Side-chain replacements in a minibinder against a phage gp6-like head-tail connector protein

Target, the phage gp6-like head-tail connector protein from Limosilactobacillus mucosae: MLTEQFYKHWSGDKLDSIQCDTRFVDDINDDLQYFIDAETGMCCDDGYTRDELSLYVDDDKLIDEIMKVACHRYGCEMFGDEIRAEHPEQVLQAMMTVYAWIVFSKEMK

Starting minibinder of 83 residues: GLSLLSKPLLAGLEAFKDSPFIPESMKERVEESVLAIYGFIKLKEKGFSDDEALEKAEEFVDNNPIDNFEEFFEKLDEFVESQ

The site was largely helical. Binder helices 1 and 2 covered a nonpolar patch around target Trp101 and Phe104, while helices 2 and 3 met target Val69 and its polar neighbours Glu65, Lys68, His72 and Arg73. All structures and effects reported here are predictions from a structural model, plausible but untested by experiment. Each replacement was made in the working design, the best binder found up to that point.

The first design changed Ser33 to Ile in helix 2, where the serine had touched target Arg73 and Thr97 and hydrogen-bonded to Tyr74. This was expected to reduce affinity. Ile33 met target Ala70 and Thr97, but the hydrogen bond disappeared and the binder shifted, suggesting that a bulky nonpolar group fitted poorly here.

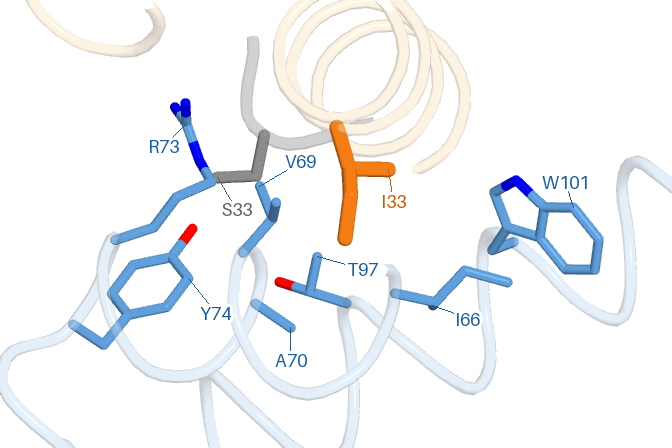
Ser33 to Ile near target Ala70, Tyr74 and Thr97, with the old side chain gray, the new one orange and target residues blue. Throughout, dashed lines are the polar contacts of just the one model drawn; only those that persist from model to model count as bonds in the text.

Ser33 to Asp placed an acid at the same spot beside target Arg73 and Tyr74. Expected affinity was essentially unchanged. Asp33 formed a salt bridge with target Arg73 and hydrogen bonds with Tyr74 and Thr97. However, the pose shifted and binder Glu32 lost its own bridge to that arginine, possibly cancelling the gain.

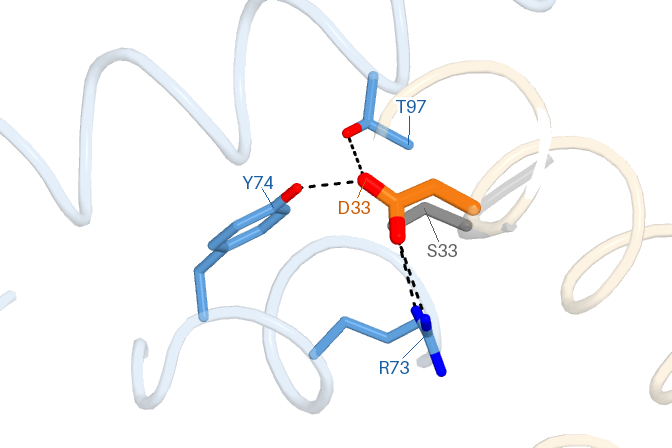
Ser33 to Asp beside target Arg73, Tyr74 and Thr97.

In helix 3, Asp62 to Tyr replaced a salt-bridge partner of target Arg73. A large reduction in affinity was expected. The tyrosine found no stable contact with the target and little else changed, which pointed to the charge pair as an important anchor.

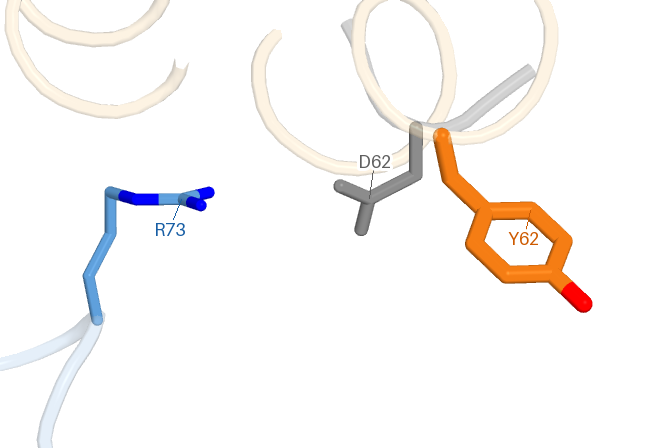
Asp62 to Tyr, shown with target Arg73.

Ala11 to His in helix 1 was combined with Glu32 to Pro in helix 2. The alanine had grazed target Glu107, and the glutamate had paired with target Arg73. The design was expected to leave affinity about the same. His11 made no lasting contact, Pro32 only brushed the arginine, and the binder moved. The Glu32 bridge appeared dispensable, although new contacts elsewhere may have compensated.

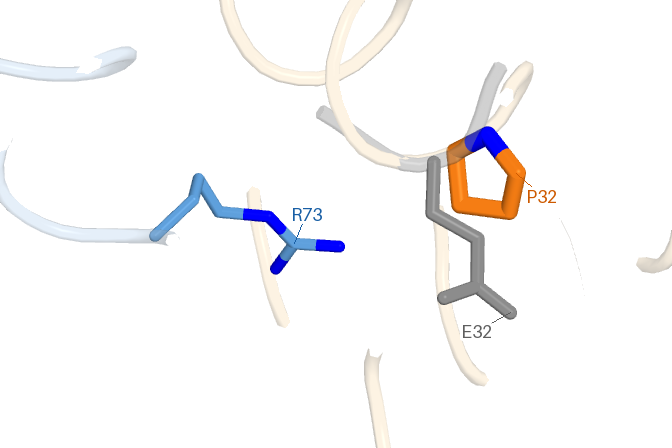
Glu32 to Pro, shown with target Arg73.

Arg29 to Asn and Phe40 to Leu both lay in helix 2. The arginine had hydrogen-bonded to the backbone of target Arg73 and touched Tyr74, while the phenylalanine had covered target Glu65 and Val69. Together they were expected to reduce affinity sharply. Asn29 hydrogen-bonded to target Tyr74 and Gln93, and Leu40 kept the ring's partners. Leucine may have covered them less fully, but neither replacement was tested alone.

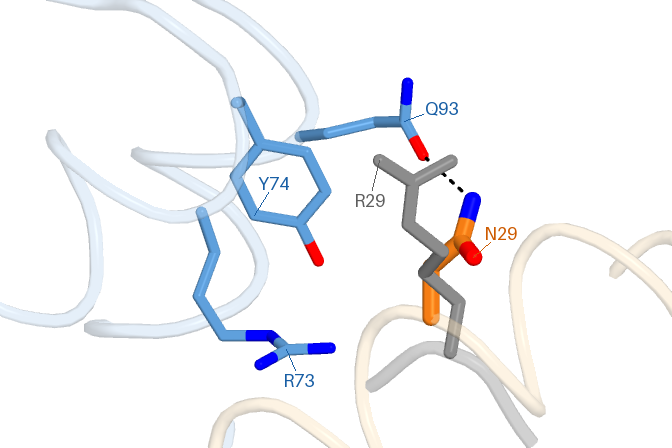
Arg29 to Asn near target Arg73, Tyr74 and Gln93.

Phe40 to Glu changed only the ring over target Glu65 and Val69. Expected affinity fell steeply. Glu40 still reached the valine but brought its negative charge close to target Glu65, so repulsion probably compounded the loss of nonpolar surface.

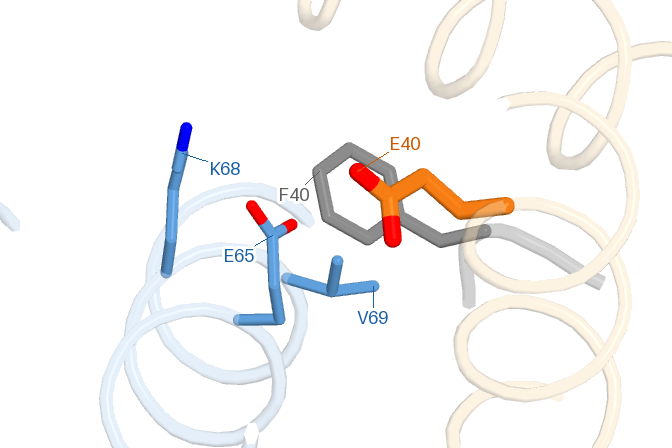
Phe40 to Glu beside target Glu65, Lys68 and Val69.

The next design paired Phe16 to Ile in helix 1 with Val34 to Ile in helix 2. Both original residues had rested against target Phe104, and the valine also against Trp101. The pair was expected to reduce affinity. Those contacts survived and Ile34 added target Ala100, but binder Leu5 and Leu9 left target Trp101. The altered shapes may have disturbed nearby packing.

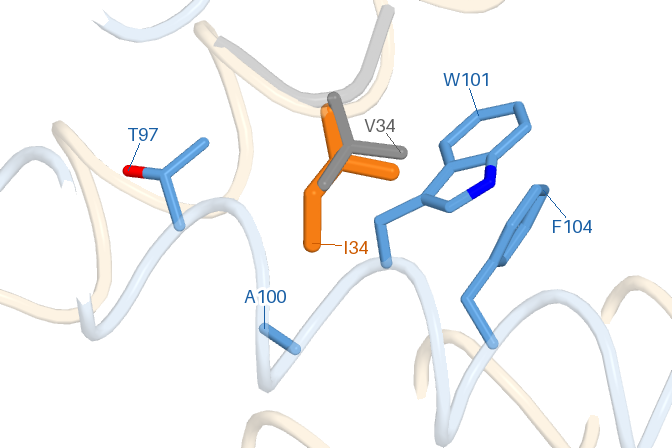
Val34 to Ile among target Ala100, Trp101 and Phe104.

Tyr38 to Phe, at a helix 2 position skimming target Trp101, accompanied Asp62 to Ala, at the bridge to target Arg73. This design was expected to reduce affinity greatly. Phe38 gained packing against target Trp101, Phe104 and Met108, whereas Ala62 had no stable partner. Given the earlier result with Tyr62, the missing salt bridge was the likelier cause.

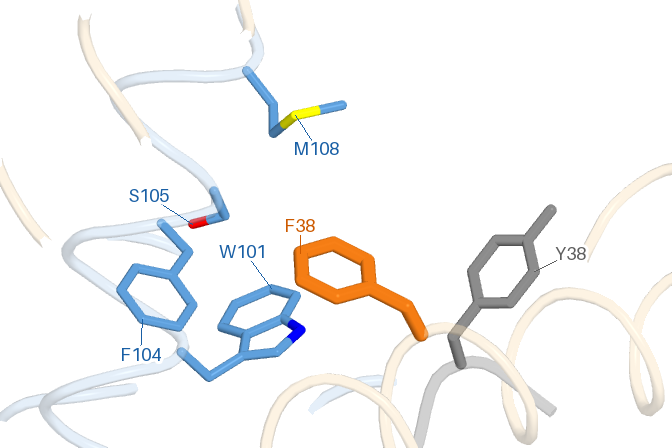
Tyr38 to Phe near target Trp101, Phe104 and Met108.

Leu13 to His and Arg29 to His altered a helix 1 contact with target Phe104 and the helix 2 contact with target Arg73 and Tyr74. No appreciable change in affinity was expected. His13 stayed against the phenylalanine, and His29 both touched and hydrogen-bonded to the tyrosine, so the imidazole rings seemed adequate substitutes.

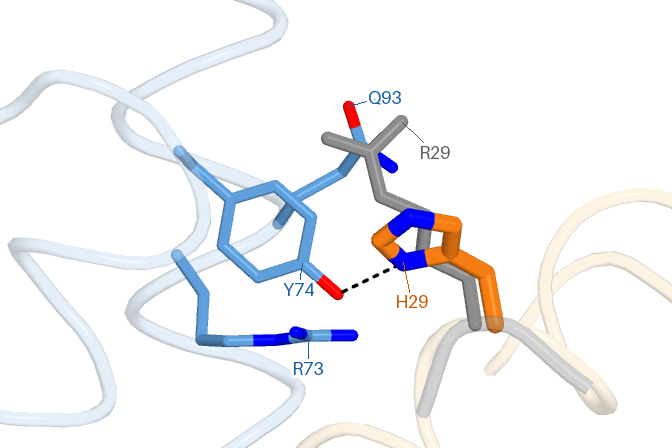
Arg29 to His near target Arg73, Tyr74 and Gln93.

Arg29 to Glu revisited that position alongside Asp50 to Tyr, which replaced the helix 3 salt-bridge partner of target Lys68. The combination was expected to reduce affinity. Glu29 hydrogen-bonded to target Tyr74 and Gln93, and Tyr50 lay against target Glu65, Lys68 and Val69. These contacts apparently did not make up for the bridges lost at binder positions 50 and 32.

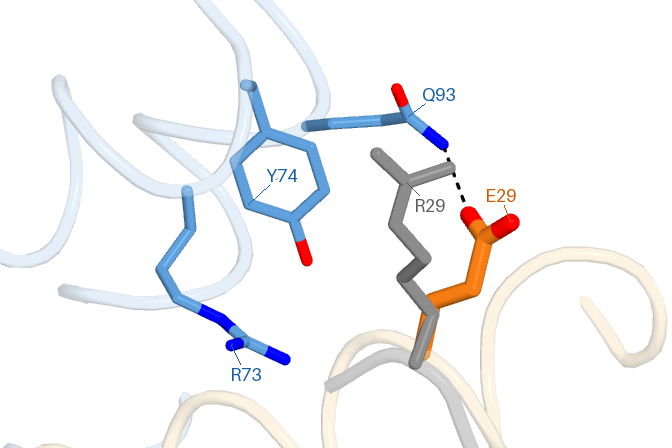
Arg29 to Glu near target Arg73, Tyr74 and Gln93.

Still on the starting sequence, Pro8 to Val was combined with Ser33 to Gly. The helix 1 proline had touched target Ser105, Glu107 and Met108, and the serine had hydrogen-bonded to target Tyr74. The pair was expected to enhance affinity and became the working design. Val8 touched target Ser105 and Met108, Gly33 made only glancing contacts, and binder Phe16 and Phe21 gained packing around target Val103 and Tyr99. Valine may have suited the helix better, or glycine allowed a closer approach, but their contributions were not separated.

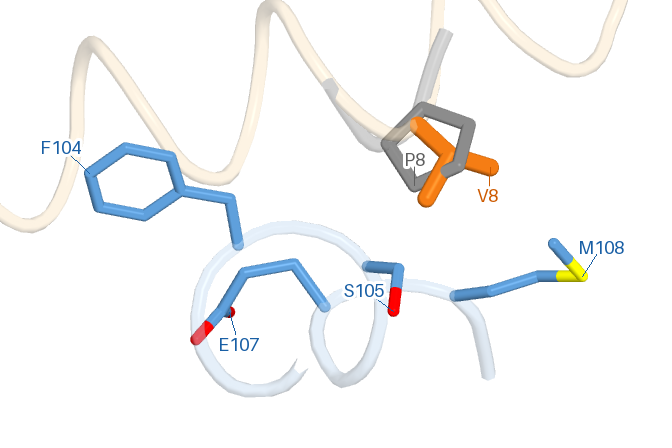
Pro8 to Val beside target Ser105, Glu107 and Met108.

On this background, Phe21 to Met was made with Asp50 to Pro. The loop phenylalanine had contacted target Asp27, Tyr99, Ala100 and Val103, and the aspartate had paired with target Lys68. Reduced affinity was expected. Both new residues scarcely reached the target, although binder Asp51 took over the bridge to the lysine. Lost aromatic packing and a proline in helix 3 were both plausible causes.

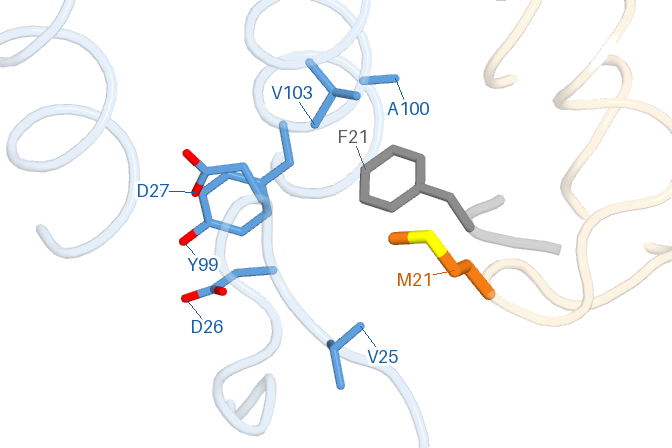
Phe21 to Met near target Asp27, Tyr99 and Val103.

Met26 to Leu and Phe40 to Lys changed helix 2, where the methionine had touched target Phe24 and Gln93, and the ring target Glu65, Lys68 and Val69. They were expected to reduce affinity. Leu26 retained only target Phe24, and Lys40 lost target Lys68. The result was consistent with a preference for phenylalanine at position 40, though Leu26 may have contributed.

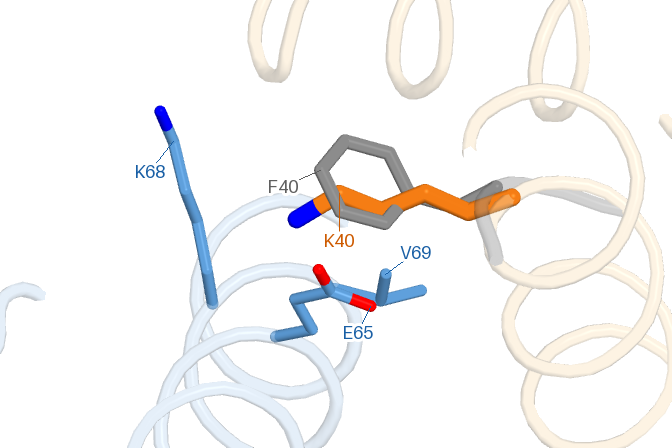
Phe40 to Lys beside target Glu65, Lys68 and Val69.

Val30 to Thr altered a helix 2 residue lying against target Met96. It was expected to enhance affinity and was carried into the working design with Val8 and Gly33. Thr30 preserved the methionine contact and hydrogen-bonded to target Gln93. Threonine has nearly the shape of valine, so it probably added a polar interaction at little cost in fit.

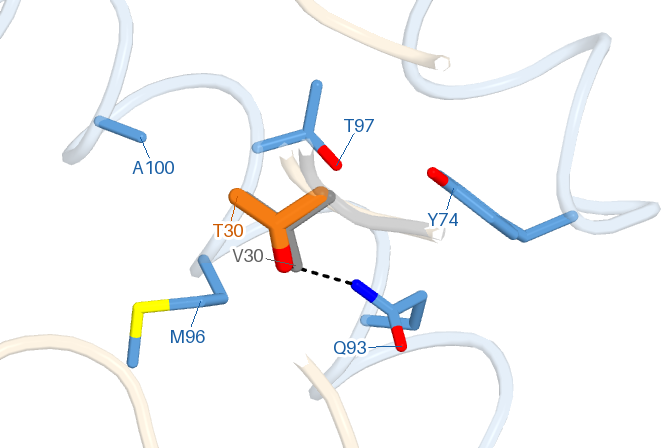
Val30 to Thr near target Gln93, Met96 and Thr97.

Leu54 to Asn replaced a helix 3 side chain seated against target Lys68, Val69 and His72. Expected affinity declined. Asn54 hydrogen-bonded to the histidine but gave up the lysine and valine. Here a new hydrogen bond seemed worth less than the nonpolar packing it displaced.

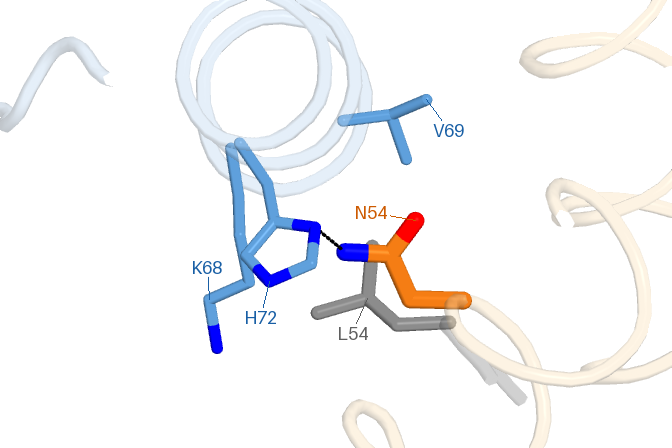
Leu54 to Asn beside target Lys68, Val69 and His72.

Met26 to Lys was paired with Ile37 to Gly in helix 2. The methionine had contacted target Phe24, Gln93 and Met96, and the isoleucine target Ile66, Val69 and Trp101. This was expected to reduce affinity substantially. Lys26 kept only target Met96, and Gly37 hardly met the target. Removing the isoleucine probably left a hydrophobic cavity, although either replacement could have contributed.

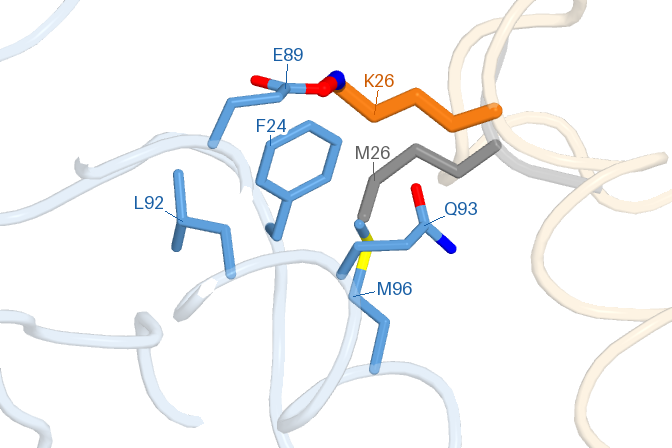
Met26 to Lys near target Phe24, Gln93 and Met96.

Thr30 to Asp and Lys44 to Leu replaced the hydrogen-bond partner of target Gln93 and a helix 2 residue in faint contact with target Glu65. A large loss of affinity was expected. Leu44 settled against the glutamate, Asp30 lost the hydrogen bond, and the pose shifted, drawing binder Leu9 off target Phe104 and Ser105. A charge against target Met96 may have been costly, but its effect was not isolated.

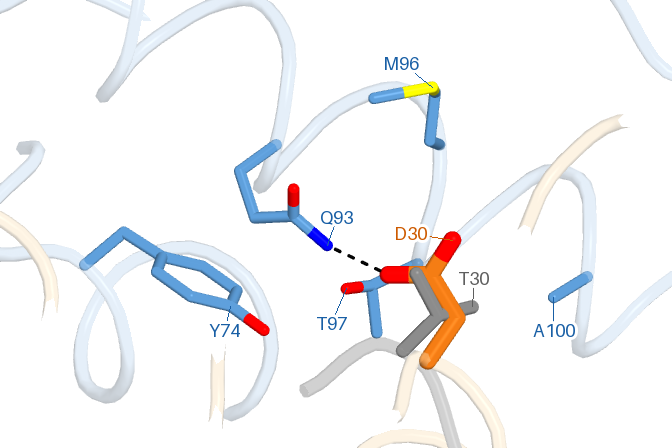
Thr30 to Asp near target Gln93, Met96 and Thr97.

Phe21 to Val and Pro23 to Phe altered the binder loop. The phenylalanine had spanned target Asp27, Met96, Tyr99, Ala100 and Val103, and the proline had touched target Phe24. The replacements were expected to reduce affinity. Neither new residue held a contact and the binder was repositioned, suggesting that the original loop helped to seat it.

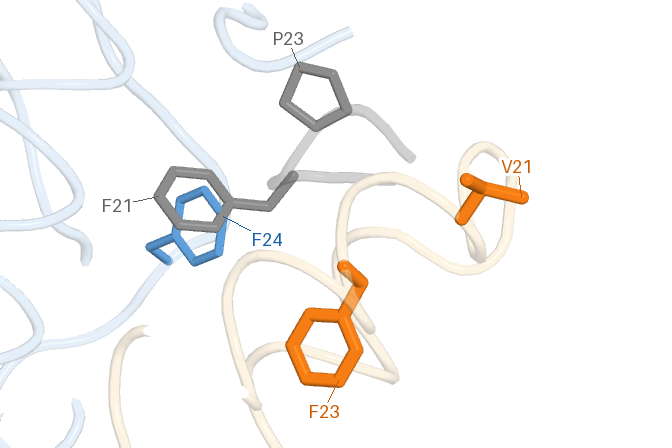
Phe21 to Val and Pro23 to Phe with target Phe24, the old binder overlaid on the new pose.

Ile37 to Lys changed the side chain nestled among target Ile66, Val69 and Trp101. It was expected to reduce affinity severely. Lys37 touched the same residues, so the likely penalty was a charge in nonpolar surroundings, with some packing also lost elsewhere. As with glycine, the result suggested a need for hydrophobic bulk here.

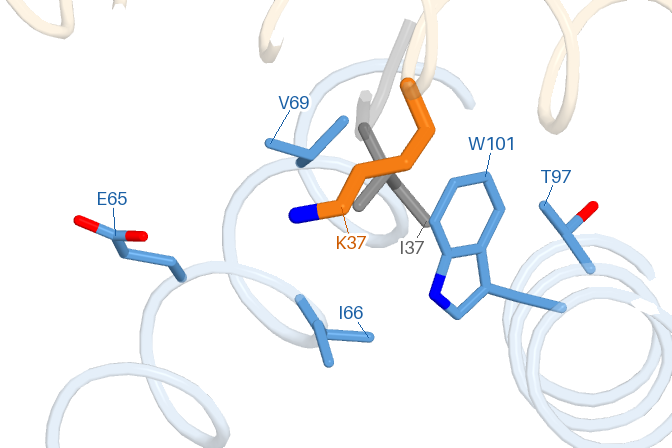
Ile37 to Lys among target Ile66, Val69 and Trp101.

The best design overall carried Pro8 to Val, Val30 to Thr and Ser33 to Gly. Its interface was predicted with confidence, and together the replacements were expected to enhance affinity greatly over the start.

Final sequence: GLSLLSKVLLAGLEAFKDSPFIPESMKERTEEGVLAIYGFIKLKEKGFSDDEALEKAEEFVDNNPIDNFEEFFEKLDEFVESQ

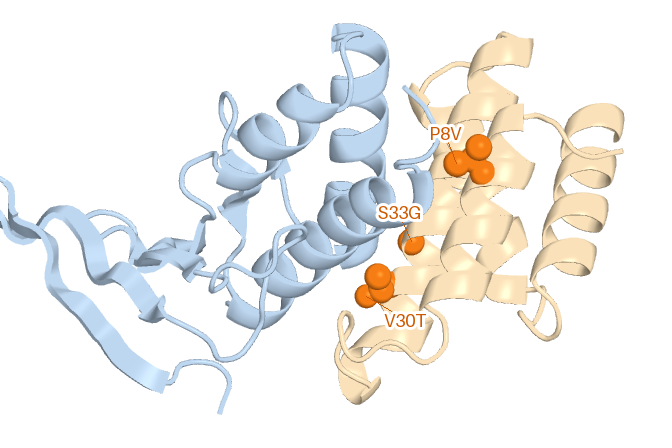
The final complex, with the target pale blue, the binder pale orange and the replaced side chains as orange spheres.

Overall, the predictions favored a nonpolar core of binder Ile37, Phe40 and Leu54 around target Val69, with hydrophobic bulk at 37 and 54 and a ring at 40. Binder Leu9, Phe16 and Val34 covered target Phe104, and designs retaining the aromatic loop residue Phe21 fared better. Among polar contacts, they favored an acid at binder position 62 facing target Arg73 and a small, neutral hydroxyl side chain at 30 facing target Gln93. Support for binder Asp50 was less direct, and Val8 and Gly33 were favored as a pair.

Binder positions 11, 13, 29 and 32 tolerated some change. The predictions disfavored charges at 37 and 40, and possibly at 30, as well as a bulky nonpolar residue at 33, removal of the acid at 62, and hydrogen bonds gained at the expense of core packing.